# Tuning a helical minibinder against a bacterial NUDIX domain protein

The surface this binder covers lies mostly on helices near the C-terminus of a bacterial NUDIX domain protein, where leucine, isoleucine and proline side chains sit among polar ones. The binder, 89 residues long, meets it with its first and third helices. All structures and binding effects here are model predictions, and experiments might show otherwise.

Target sequence: MKFSLLQFPHMDDRIHTVGCVAFKDKSALLVLHGESAQHLTGVWGLPGGRLDEGEDLLDAAAREFEEETGLAADKSTMVKLPTIYQGDIKRKSGEILKTFWNVFLVKDFAGELRGSDETVPQWVPIEHVSKLANLLPNTENAILEALPLFQS

Starting binder: QNALDFLRKFIVEFQKESLKFAAKIIAEGGGSGEAKAAAKAYLKKAKKYTKKFEALSKRYSALGENLSQEKQDELKAEMLKLMAQFMSE

Computed backbone of the complex, before any changes:
Amino acid sequence: MKFSLLQFPHMDDRIHTVGCVAFKDKSALLVLHGESAQHLTGVWGLPGGRLDEGEDLLDAAAREFEEETGLAADKSTMVKLPTIYQGDIKRKSGEILKTFWNVFLVKDFAGELRGSDETVPQWVPIEHVSKLANLLPNTENAILEALPLFQS
Amino acid sequence: QNALDFLRKFIVEFQKESLKFAAKIIAEGGGSGEAKAAAKAYLKKAKKYTKKFEALSKRYSALGENLSQEKQDELKAEMLKLMAQFMSE
């Protein structure tokens, strides 16, 4: 590559974001986006979001998990999925958010589900996830990648 | 985006993680005969489901490597269903 003087038009300006997969029995924890959310109303996804300034990926994932679901993740049991997913996500503003999505399996957690105006957490049987009307990109792939890790 | 490629990678990871879990069963049981028997039973179940995932791969690849979006969605739904069954058994 030569180099510093060329701008490649295919260079991504993607930001790093995080997501969380948690299981209970045969259900996965999803969030339904409401009227106050930046994602489209009625879209399902995994708990997650952007990093705060100076935050590492693990800390961001644990924080977003608790903020969106009310559950406190045990960070010592969290496992980063090997795949970093790329997403182009259309937001209510019309913005296309371009991401490197870093997903963690949350093996252990405590507390009670608590929703908000922005998101409503819900346990969804994994065999029903594909029937949800709208899913954010890579939601099914992240759940599938996490399932073998959850068993072990 | 290619659901067939995803499934092929998933099968490799499923097998790898199944072997790790069987080793964990043995280690946590101190290498006992009971722990080894439990690990063997787990691996027998994991092998049964590996074959189910491989059959799914064969069935969908017979349609061509560039599946329609409808067929990709169907394939992911079938994978989730098989994982639910594996977890229940």

Each design is compared with the reference, the best binder so far, which is initially the starting sequence. Mutations are always in the binder.

## Design 1: F10D and F14Y

With F10D and F14Y, the predicted grip on the target loosens drastically, and no reliable bound arrangement emerges. In the reference, Phe10 on helix 1 rests against the target's Leu144 and Pro148, while Phe14 only grazes Pro148. Placing a charged aspartate on that nonpolar surface is probably costly, though the two mutations cannot be judged separately.

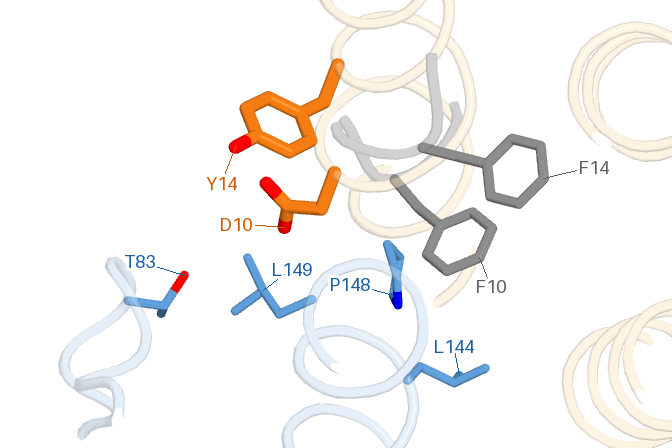
F10D and F14Y overlaid on the reference pose near Leu144 and Pro148, with old side chains gray, new ones orange and target residues blue. Each close-up shows one of several predicted models, with close polar atoms joined by dashes; the text goes by what most predictions agree on, which may be fewer bonds.

## Design 2: L80K and F86W

Given L80K and F86W, predicted binding drops steeply, and the model cannot place the binder with confidence. On helix 3, Leu80 normally contacts the target's Ile126, Glu140 and Leu144, and Phe86 lies against its Gln151. Lysine may bury a charge, tryptophan may be too bulky, or both.

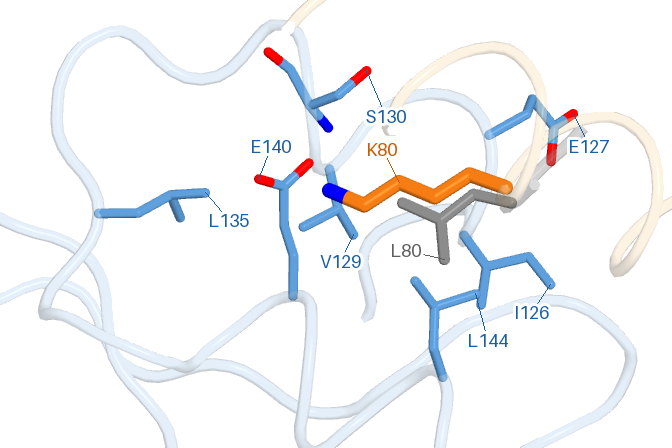
L80K overlaid on the reference pose among target residues including Ile126, Glu140 and Leu144.

## Design 3: S68P

S68P is predicted to be affinity-neutral. Neither serine nor proline at this loop position makes lasting contact with the target, and the loop appears to accept proline's restricted backbone.

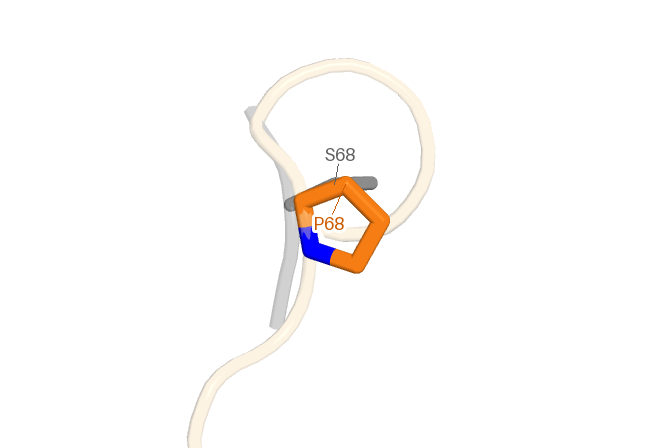
S68P, with no target residue near enough to draw.

## Design 4: M79F

The modelled grip of the M79F variant loosens sharply, leaving no trustworthy complex. Met79 on helix 3 leans on the target's Leu144. Phenylalanine is also hydrophobic, but its rigid ring may not fit a space that flexible methionine can follow.

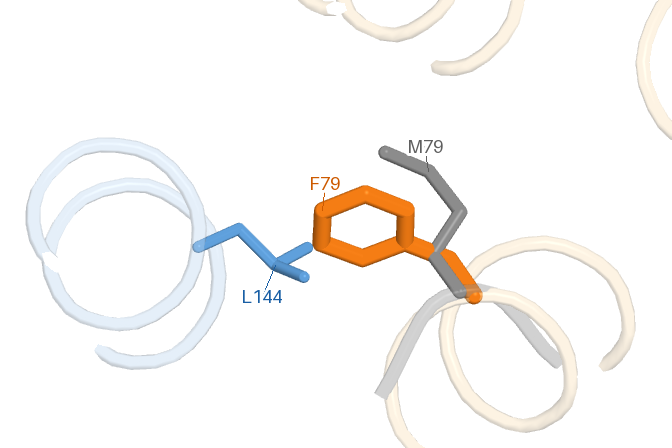
M79F overlaid on the reference pose beside the target's Leu144.

## Design 5: K9G

Predicted binding stays level with K9G. Position 9 on helix 1 has no persistent target contact before or after. Elsewhere, Leu80 loses touch with the target's Glu140, at no evident cost.

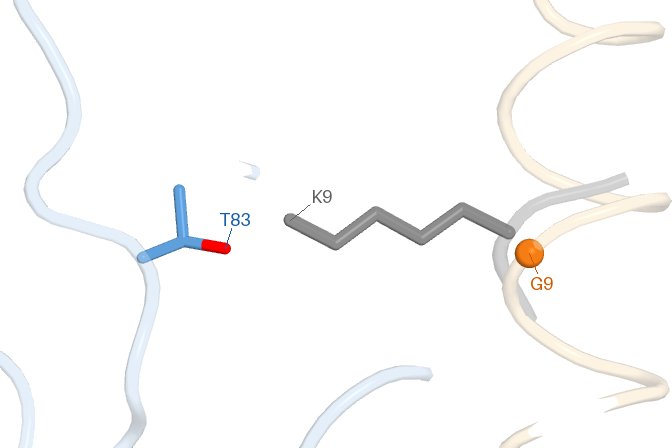
K9G with the target's Thr83.

## Design 6: K40E

The model classes K40E as affinity-enhancing, and this design becomes the reference. Neither residue at this helix 2 position engages the target, although the binder's Lys76 gains contact with the target's Leu144. The charge reversal might act through the binder's fold or overall electrostatics, but the contacts do not settle the cause.

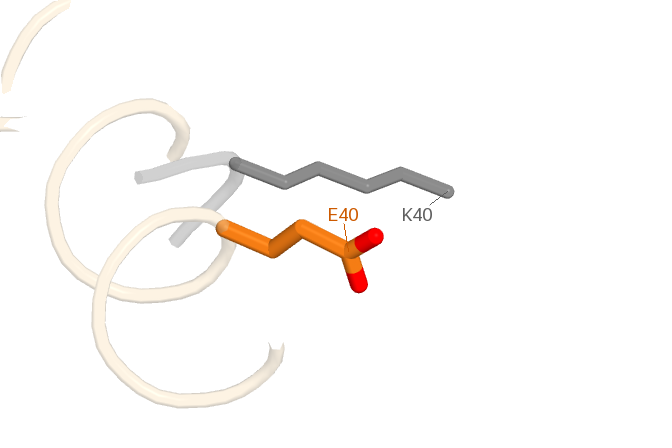
K40E, with no target residue within drawing range.

## Design 7: V12K and F21K

With V12K and F21K, both on helix 1, the computed grip tightens, and both are carried forward. Position 12 stays clear of the target. Phe21 lies against the target's Gln151 and Ser152, whereas Lys21 keeps only Ser152. Lysine may suit this polar edge, or an exposed position 12, better than a hydrophobic residue does, but neither mutation can take the credit alone.

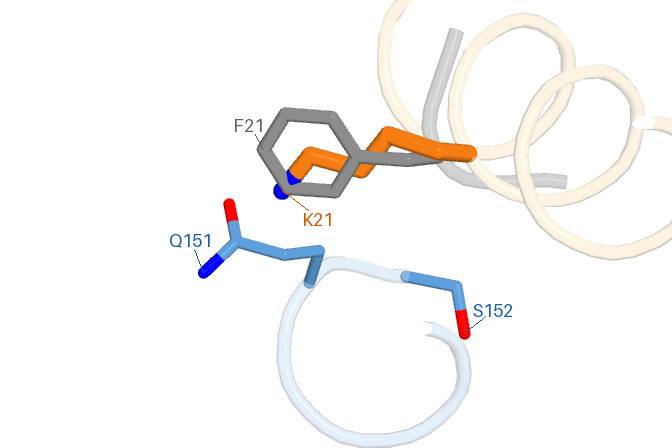
F21K beside the target's Gln151 and Ser152.

## Design 8: F6L

Given F6L, predicted binding rises, and the mutation joins the reference. Leucine keeps phenylalanine's contacts with the target's Asn141 and Leu144. Further along helix 1, Glu13 now reaches Pro148, and Phe14 meets Gln151 with an added backbone hydrogen bond. Meanwhile, Glu17 and Lys21 release the target's Ser152, and Met87 leaves its Leu147. The smaller side chain plausibly lets the helix settle differently.

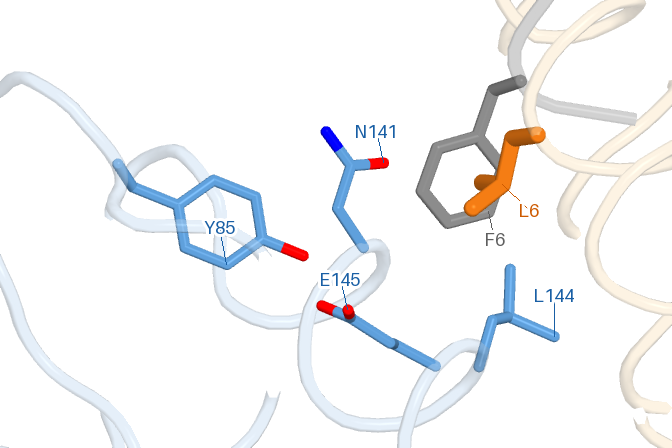
F6L near the target's Tyr85, Asn141, Leu144 and Glu145.

## Design 9: M83G

M83G comes out affinity-neutral in the prediction and is not kept. Met83 on helix 3 sits against the target's Ile126 and Leu147, which glycine only brushes. The binder's Phe10 gains Leu147, Phe14 gains Pro148 and Lys21 gains Gln151, while contacts from Leu6, Ala84 and Ser88 are lost. This rearrangement may offset the missing side chain.

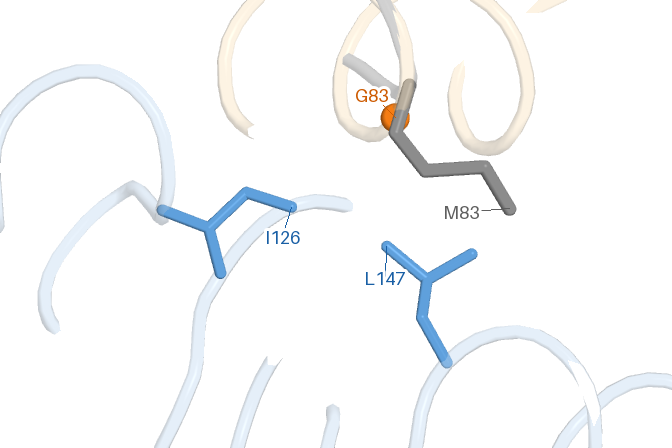
M83G opposite the target's Ile126 and Leu147.

## Design 10: M83L

The predicted grip of the M83L variant loosens greatly. Leucine retains the target's Leu147 but misses Ile126. The binder's Ala84 also loses Ile126 and Glu127, and Phe10 loses Leu144, despite new contacts from Lys76 and Met87. Since glycine is tolerated here, the likely problem is an awkward branched shape rather than too little hydrophobic contact.

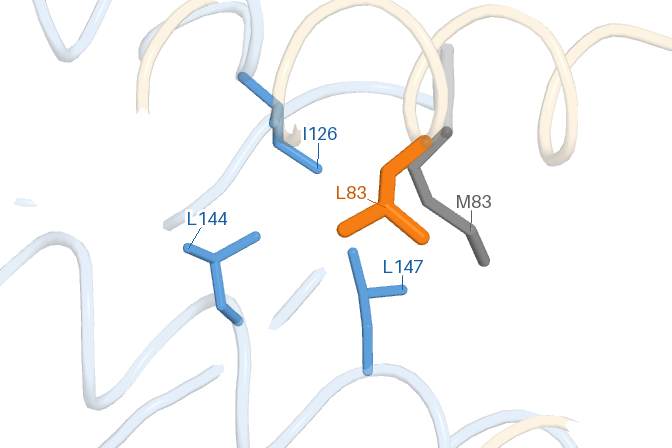
M83L among the target's Ile126, Leu144 and Leu147.

## Design 11: E17Q

Modelled binding holds steady with E17Q. Glutamine preserves this helix 1 position's contacts with the target's Pro148 and Leu149 and adds Gln151, while the binder's Glu13 picks up Leu149. The negative charge therefore seems dispensable.

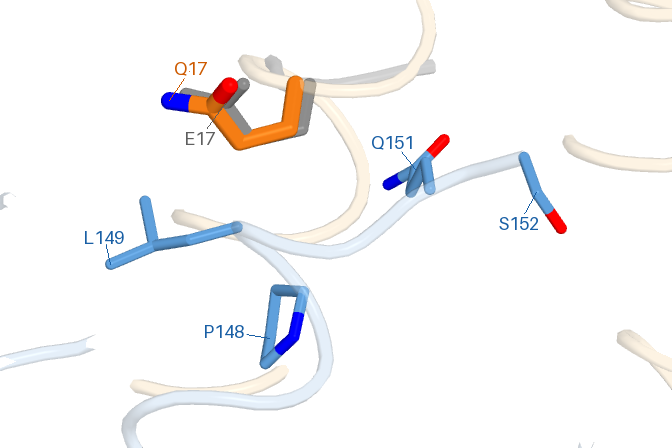
E17Q near the target's Pro148, Leu149, Gln151 and Ser152.

## Design 12: F86I

F86I is predicted to be affinity-reducing. Phe86 lies against the target's Gln151, which isoleucine scarcely reaches. The hydrogen bonds to Gln151 from the binder's Ser18 and Phe14 backbone disappear too, as does Leu6's contact with Leu144. The flat ring may hold the glutamine in place for its polar partners.

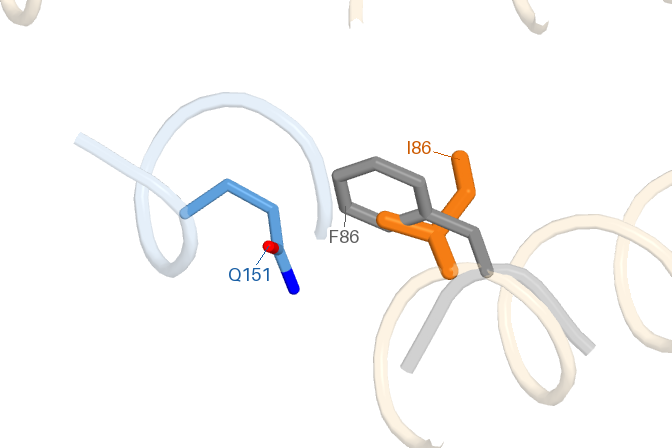
F86I beside the target's Gln151.

## Design 13: A77E

With A77E, the computed grip neither tightens nor loosens. Ala77 on helix 3 hardly meets the target's Ser130, whereas glutamate rests against it and forms a salt bridge with the target's Lys131. Exposed ion pairs often yield little because water already solvates both charges, which may apply here.

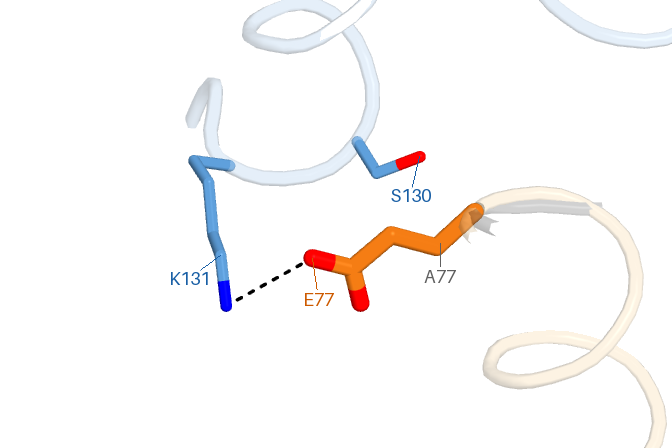
A77E with the target's Ser130 and Lys131.

## Design 14: K24R

Given K24R, predicted binding is about unchanged. Lys24 on helix 1 hydrogen-bonds to the backbone of the target's Ser152, and arginine bonds to that of Gln151 instead. Either long, basic side chain apparently serves at the target's C-terminus.

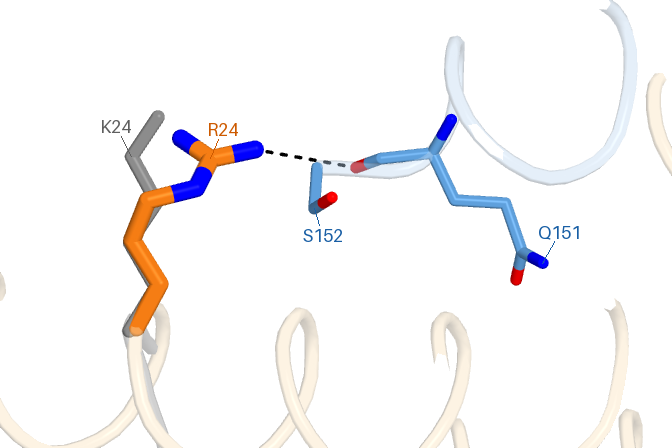
K24R near the target's Gln151 and Ser152.

## Design 15: M83I

The model marks M83I as strongly affinity-reducing. Like leucine, isoleucine keeps the target's Leu147 and loses Ile126, which the binder's Met87 picks up. Ala84 again parts from Ile126 and Phe10 from Leu144, and Phe86 also leaves Gln151. The repeated pattern supports the idea that branching here disturbs how both helices sit.

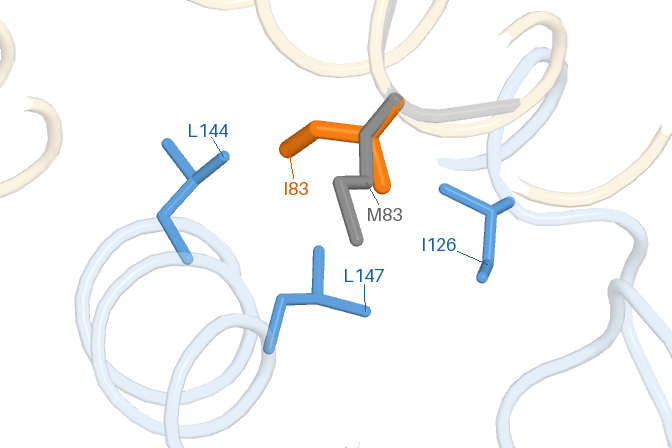
M83I among the target's Ile126, Leu144 and Leu147.

## Design 16: K76H

The modelled grip of the K76H variant loosens. Lys76 on helix 3 touches the target's Leu144 and hydrogen-bonds to its Asn141. Histidine keeps only the Leu144 contact, probably because it lacks lysine's reach and flexibility.

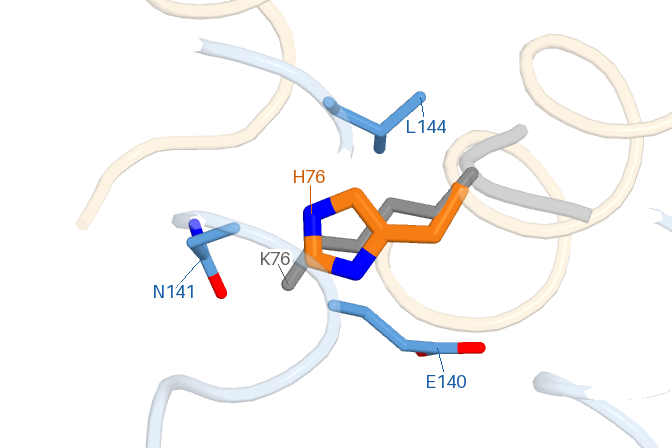
K76H near the target's Glu140, Asn141 and Leu144.

## Design 17: S88D

Predicted binding stays level with S88D. At the end of helix 3, serine's hydrogen bond to the target's Lys26 gives way to side-chain contact and a salt bridge. As with A77E, a new ion pair at the rim brings no clear gain.

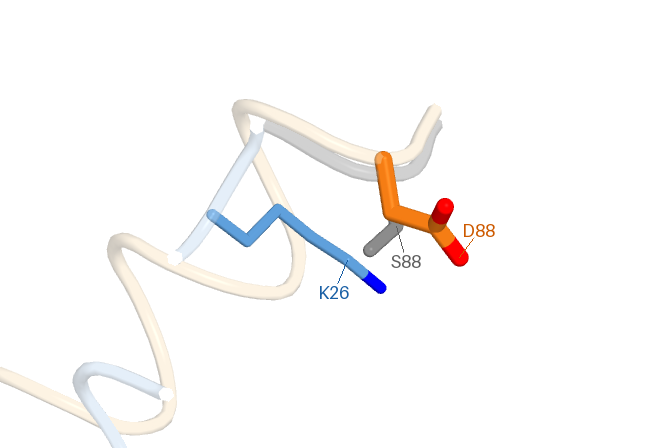
S88D beside the target's Lys26.

## The best design

The best binder is design 8, which carries F6L, V12K, F21K and K40E. It is predicted to bind far better than the starting sequence, with a confidently modelled interface.

Its sequence: QNALDLLRKFIKEFQKESLKKAAKIIAEGGGSGEAKAAAEAYLKKAKKYTKKFEALSKRYSALGENLSQEKQDELKAEMLKLMAQFMSE

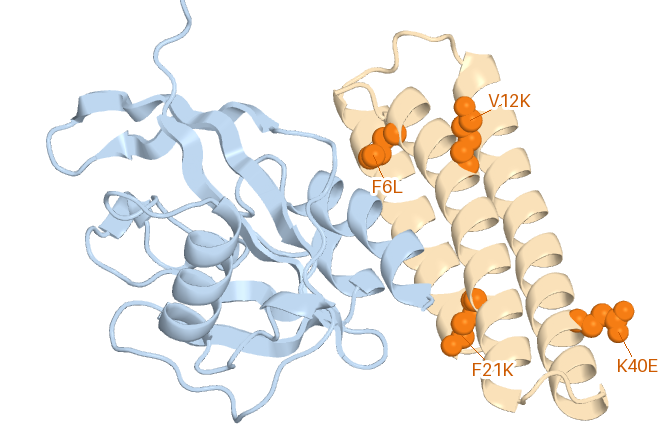
The whole complex, with the target pale blue, the binder pale orange and side chains that differ from the start as orange spheres.

## What this target wants

The predictions favor nonpolar cover over the target's Ile126, Leu144, Leu147 and Pro148, supplied by the binder's Leu6, Phe10, Met79, Leu80 and Met83. Shape matters: leucine is preferred to phenylalanine at 6, methionine to phenylalanine at 79, and methionine or glycine to leucine or isoleucine at 83. Charges at 10 and 80 look risky, although each appears only alongside another mutation.

Around that patch, the predictions favor Lys76 reaching the target's Asn141, and the Phe86 ring against its Gln151, which also hydrogen-bonds with the binder's Phe14 backbone, Ser18 and Tyr42. Histidine at 76 and isoleucine at 86 are best avoided. Rim positions 17, 24, 77 and 88 accept the polar alternatives tried, without clear benefit from extra salt bridges. Finally, the model favors glutamate at 40 and the lysine pair at 12 and 21, although of these three positions only 21 is ever seen in steady contact with the target.